# Minibinder mutants against a CatB-related O-acetyltransferase

The target is a bacterial CatB-related O-acetyltransferase.

Target sequence: MVFYKPYIYFKYKAKVSASAVLSRSTFLSENCTIHSKVVVANSSIGYGTYIGQKSKLANTHVGAYCSIANNVEVLPYTHPSSTFVSTHPAFFSVLKQAGFTYTTQQLFNEELFFDREKKIHLKIGNDVWIGTNVLIMGGIEIGDGAIIAAGSVVTKNVKAFDIVGGVPAKVINSRFNAEQIELLNKIQWWNRSPEWIKQNSELFKDIQVFEKAIEKSHPIV

Starting binder: DVMTVRVMAFVFFDEKTGTYSVAVRATFIDENGKELIKEEDFENLSEEEIKKIEEFVKKIRWKDIEDPEEYEKIKKEVLDEFDKLIEELEKR

All structures and binding outcomes described here come from computed models of the complex, not from measurements.

## The first strand and the contacts around target K186 to P194

What does D1M do at the binder's N-terminus?

Result: Predicted affinity rises, and this mutant becomes the incumbent, the design on which further mutants are built and against which they are compared. Binder D1 only grazes target K186, whereas M1 packs against it, perhaps because methionine suits the hydrocarbon stem of lysine. Elsewhere, binder R6 gains a hydrogen bond to target N191, binder W62 packs against that same residue, and binder D64 forms a salt bridge with target R192. Binder D14 loses its contacts with target Y4.

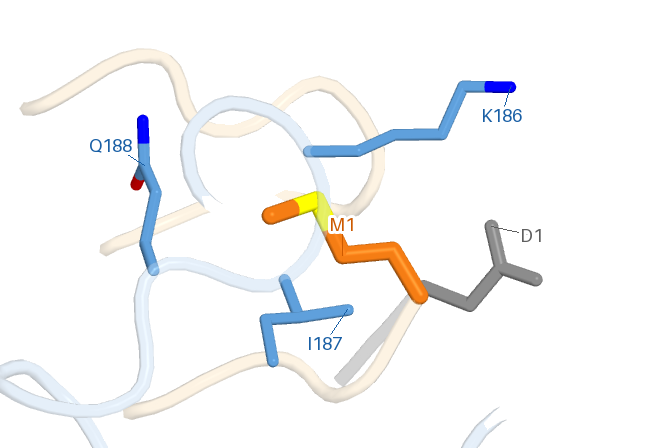
D1M, with the old side chain in gray, the new one in orange, and target K186, I187 and Q188 in blue. Only one of the repeated predictions is pictured each time, with dashes for its possible hydrogen bonds; the text counts only contacts that most of the models share.

How does A23L/D64P, in the second and fourth strands, compare?

Result: Predicted binding is far weaker, and the mutant cannot be placed reliably on the target. In the incumbent, A23 rests against target F27, while D64 pairs with target R192 and hydrogen-bonds to target S193. Proline removes the carboxylate and may distort the strand, and leucine may crowd target F27. Either mutation could be responsible.

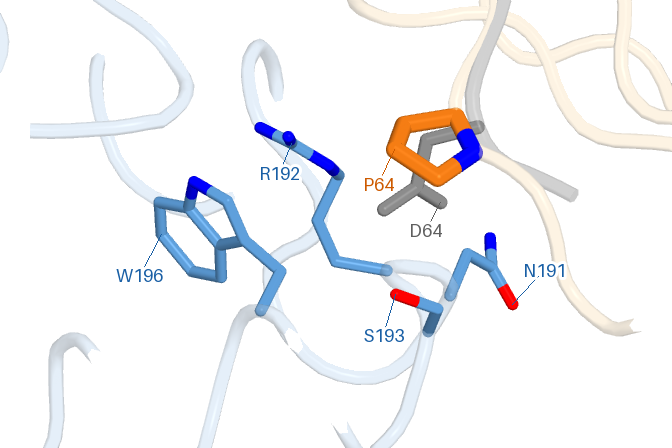
D64P laid onto the incumbent's pose, with target N191, R192, S193 and W196.

What happens when the first strand carries R6E/V11W?

Result: Predicted affinity falls sharply, leaving no dependable model of the complex. Binder R6 hydrogen-bonds to target N191 in the incumbent, and glutamate both shortens that side chain and reverses its charge. Binder V11 has no consistent target contact, but tryptophan needs much more room. The two effects cannot be separated here.

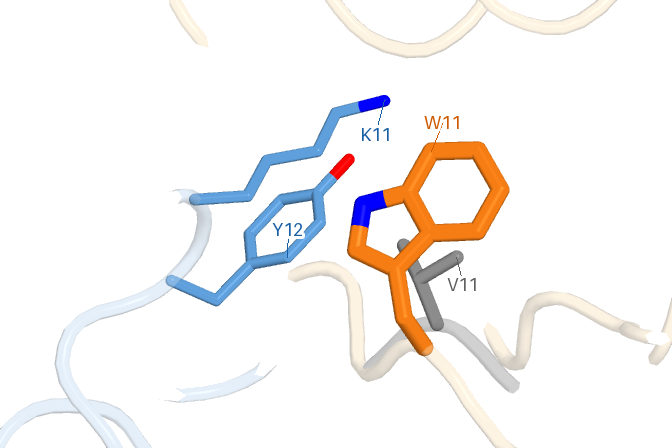
V11W superimposed on the incumbent's pose, beside target K11 and Y12.

What is the effect of W62E in the fourth strand?

Result: The modelled interaction gets much weaker, and the binder's placement becomes uncertain. Binder W62 lies against target Y47 and the stretch from N191 to P194, and hydrogen-bonds to the N191 backbone. Glutamate has neither the broad ring nor its NH donor, so it probably gives up packing and hydrogen bonding together.

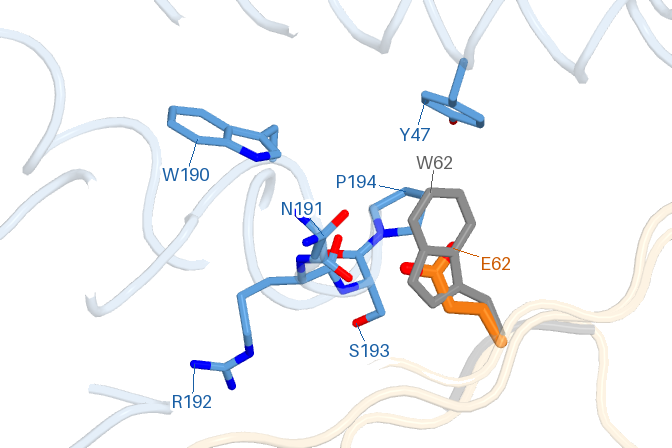
W62E laid onto the incumbent's pose, among target Y47 and W190 to P194.

How does F10W/D64E, which enlarges two side chains, fare?

Result: The pair is predicted to weaken binding. Binder F10 sits against target T26, F27 and L28, while W10 keeps the last two and exchanges T26 for target P6 and A14. Binder E64 retains most of the aspartate's contacts but loses the hydrogen bond to the side chain of target S193. The bulkier ring, the missing bond or both may account for the decline.

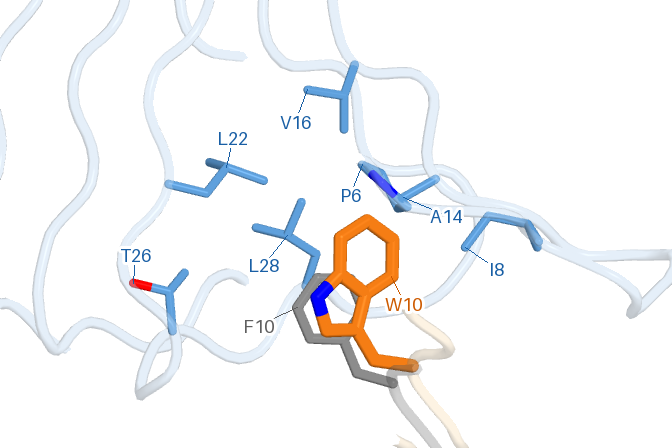
F10W with target P6, I8, A14, T26 and L28.

What comes of M3D, early in the first strand?

Result: Predicted affinity falls. Neither residue makes a consistent target contact, so direct interactions do not explain the outcome. The hydrogen bond from binder R6 to target N191 disappears, however. Aspartate is generally a poor strand former and may unsettle this part of the binder.

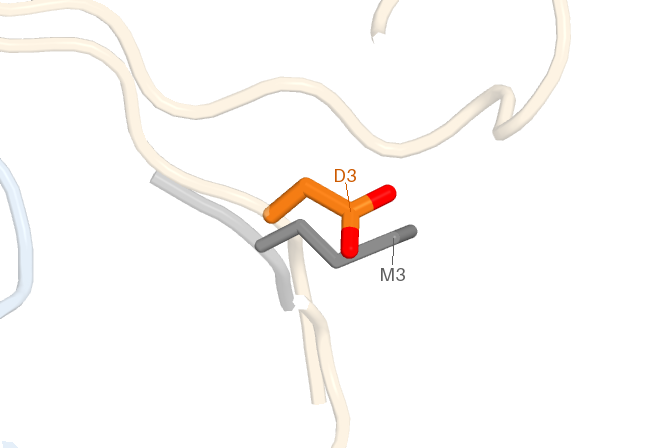
M3D, with no target residue near enough to be drawn.

What if position 62 takes a positive charge, as in W62R?

Result: Predicted binding is much weaker, with no trustworthy bound arrangement. Arginine can donate hydrogen bonds, but its flexible, charged side chain is unlikely to reproduce the fit of the indole against target Y47 and N191 to P194. Since both charges fare badly, the site appears to depend on tryptophan's shape and largely nonpolar surface.

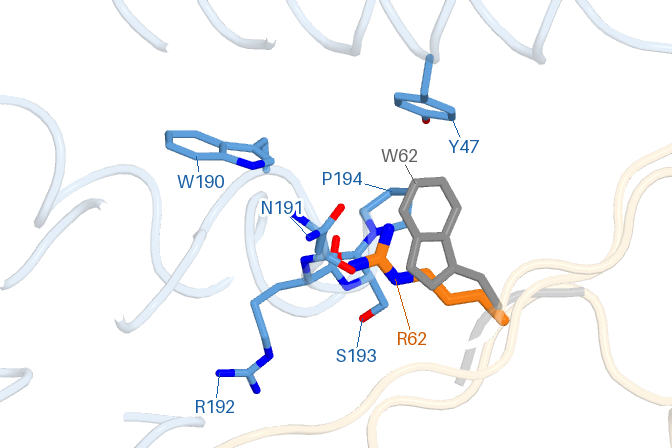
W62R overlaid on the incumbent's pose, with target Y47 and W190 to P194.

## The helix and strand near target Y7 to Y12

Does I50V, in the binder's first helix, make a difference?

Result: Predicted affinity is essentially unchanged, so the D1M design remains the incumbent. Neither isoleucine nor valine touches the target consistently. The mutation removes a single carbon and keeps a branched, nonpolar side chain, which the helix seems to tolerate.

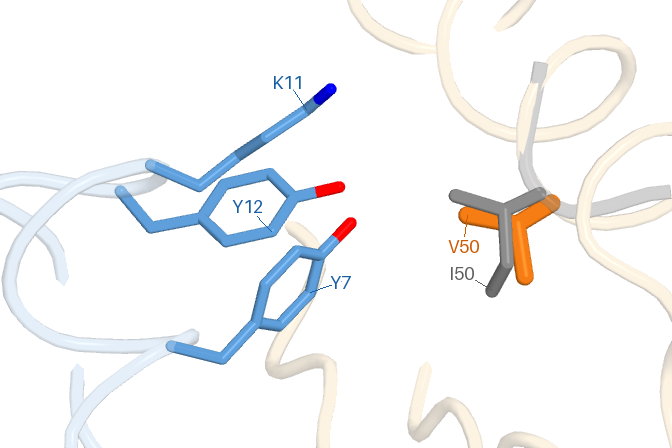
I50V with target Y7, K11 and Y12.

What about E54D, one turn along the same helix?

Result: The modelled interaction stays about as strong, and the mutation is not kept. Binder E54 reaches target K11, whereas the shorter aspartate has no regular partner. The salt bridge between binder D64 and target R192 also goes, which suggests that neither contact is decisive in this design.

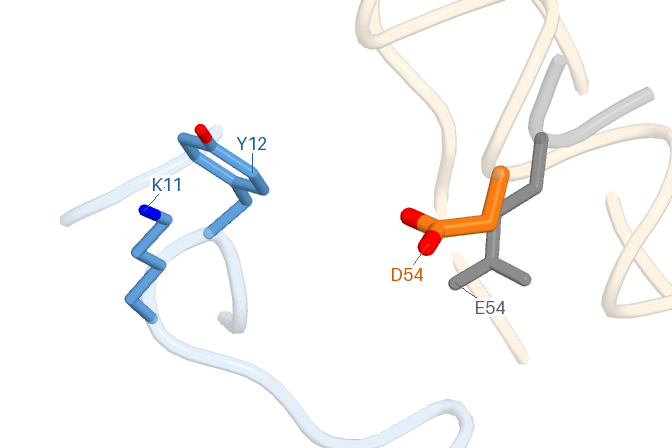
E54D beside target K11 and Y12.

How does the first strand respond to V11L?

Result: Predicted binding holds level, and the incumbent stands. Unlike the valine, binder L11 packs against target Y7 and Y9, and its backbone hydrogen-bonds to that of Y7. Leucine is a reasonable partner for aromatic rings, yet added contacts need not bring a net gain.

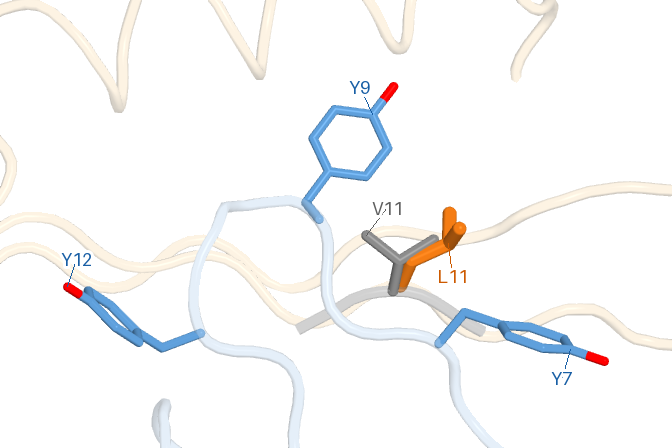
V11L with target Y7, Y9 and Y12.

And what does V11E do at that position?

Result: There is no appreciable change in predicted affinity, so valine stays. Binder E11 only brushes target Y7, I8, Y9 and F10. With both leucine and glutamate tolerated, this side chain is probably not tightly enclosed, although that does not establish whether tryptophan would fit.

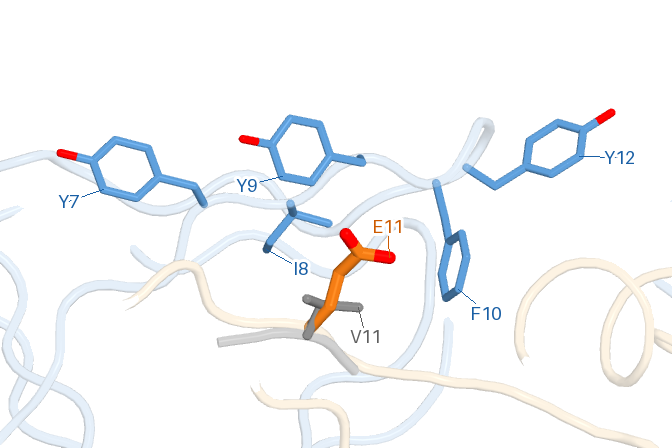
V11E near target Y7, I8, Y9, F10 and Y12.

## The strands facing target N191 and F27

What follows from I29M in the second strand?

Result: This mutation is predicted to weaken binding greatly. Binder I29 packs against target N191, but methionine makes only glancing contact with it and with target Q188. Binder T4 and R6 also lose their hydrogen bonds to N191. The branched, strand-favoring isoleucine may hold this cluster in place in a way that flexible methionine cannot, though both are nonpolar.

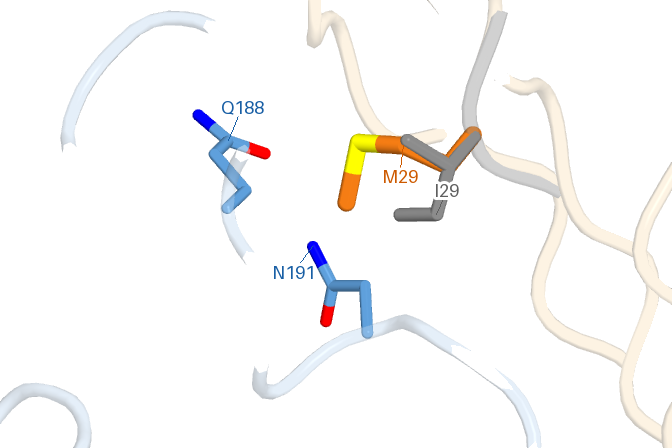
I29M beside target Q188 and N191.

What happens when F10N puts a small polar residue in the first strand?

Result: The modelled interaction gets stronger, making D1M/F10N the incumbent. Binder F10 packs against target T26, F27 and L28. Asparagine keeps the F27 contact and adds a hydrogen bond to the L28 backbone, while binder D64 loses its salt bridge with target R192. An amide that can pair with the target's main chain appears to suit this spot better than an aromatic ring.

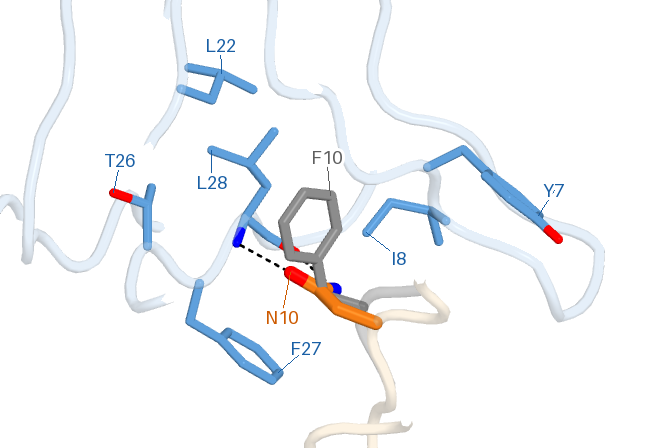
F10N with target I8, L22, T26, F27 and L28.

How does T4K/F12L, at opposite ends of the first strand, perform?

Result: Predicted affinity falls steeply, and the models give no convincing position for the binder. In the incumbent, T4 hydrogen-bonds to the backbone of target N191, and F12 lies against target P6 and R24. Lysine may be too long to preserve that bond, and leucine lacks phenylalanine's flat face. Neither mutation is tested alone, so their shares are unknown.

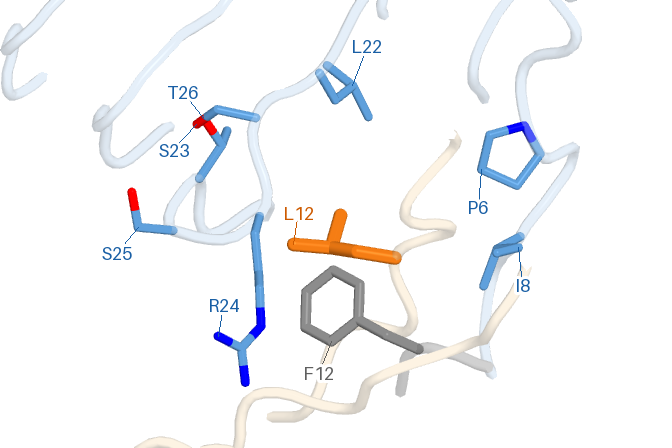
F12L with target P6, I8 and L22 to T26.

What does M8G/I50V do by trimming both the first strand and the helix?

Result: Predicted binding is stronger, and both mutations join the incumbent. Binder M8 contacts target F27, S29 and E30, whereas G8 scarcely reaches F27. Binder position 50 still has no regular target partner. Elsewhere, binder E54 gains contact with target K11, and binder D64 recovers its salt bridge with target R192. Because I50V alone is neutral in an earlier incumbent, M8G is the likelier cause, possibly by letting the surfaces settle together with less crowding.

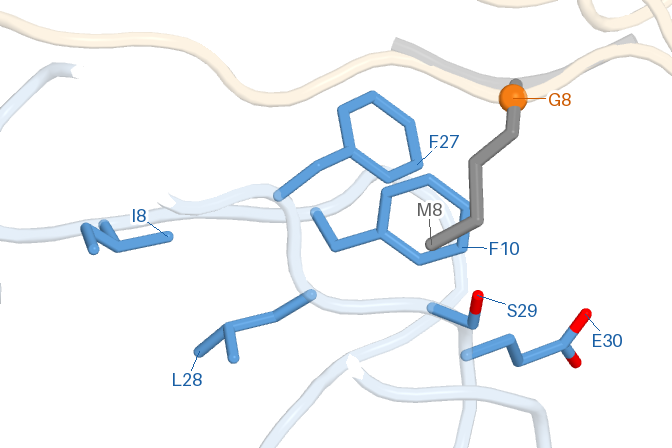
M8G with target F27, L28, S29 and E30.

What is the outcome of R25N/K58E, in the second strand and the helix?

Result: The modelled interaction gets weaker, and neither mutation is kept. Binder N25 still touches target F27 but lacks the arginine's hydrogen bond to target S44. Binder K58 packs against target K11, whereas E58 forms a salt bridge with target K13. Binder E54 also loses target K11, and binder R61 loses its salt bridge with target E195. The new ion pair apparently does not offset these losses, though neither mutation can be singled out.

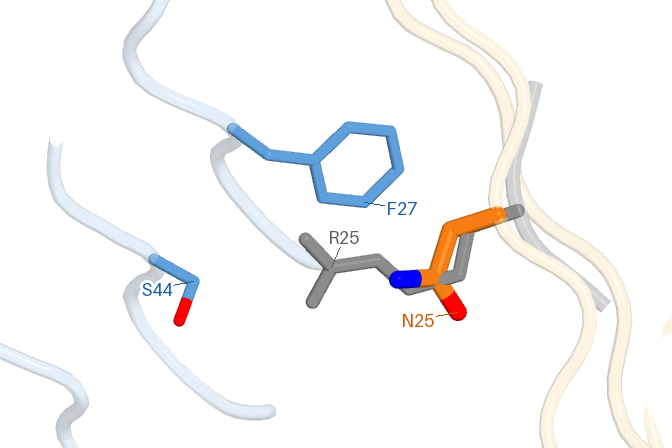
R25N beside target F27 and S44.

## The interface as a whole

The best design overall carries D1M/M8G/F10N/I50V. Its complex is modelled with confidence, and its predicted binding is far stronger than that of the starting binder.

Final binder: MVMTVRVGANVFFDEKTGTYSVAVRATFIDENGKELIKEEDFENLSEEEVKKIEEFVKKIRWKDIEDPEEYEKIKKEVLDEFDKLIEELEKR

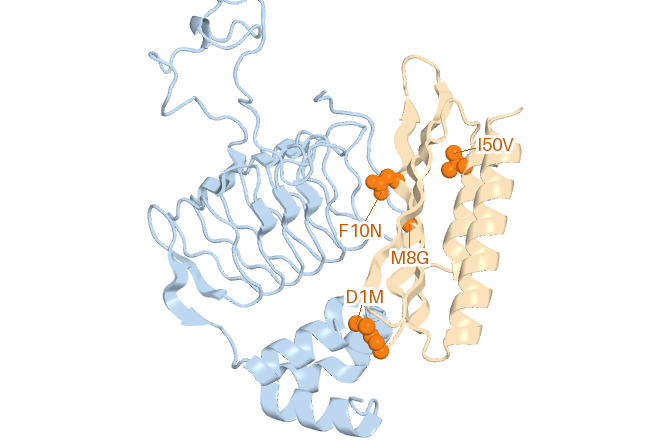
The final complex, with the target in pale blue, the binder in pale orange and the side chains that differ from the start as orange spheres.

What does this target want from a binder?

Around target K186 to P194, the predictions favor tryptophan at binder position 62, branched isoleucine at 29 and methionine over aspartate at 1, each supported by single mutations. Binder T4 and D64 supply short polar side chains that hydrogen-bond to target N191 and S193, respectively, although the case for keeping them rests on double mutants.

Around target F27, the models prefer asparagine at binder position 10, bonded to the target's L28 backbone, and probably minimal bulk at position 8. Double mutants suggest retaining the binder's small A23, aromatic F12 and long, hydrogen-bonding R25. Binder positions 11, 50 and 54 tolerate the single substitutions tried.

The predictions argue against a charged residue at binder position 62, methionine at 29 and aspartate at 3, and less certainly against proline at 64. Overall, they favor side chains that fit closely and hydrogen-bond to the target's backbone over ones that merely add contact.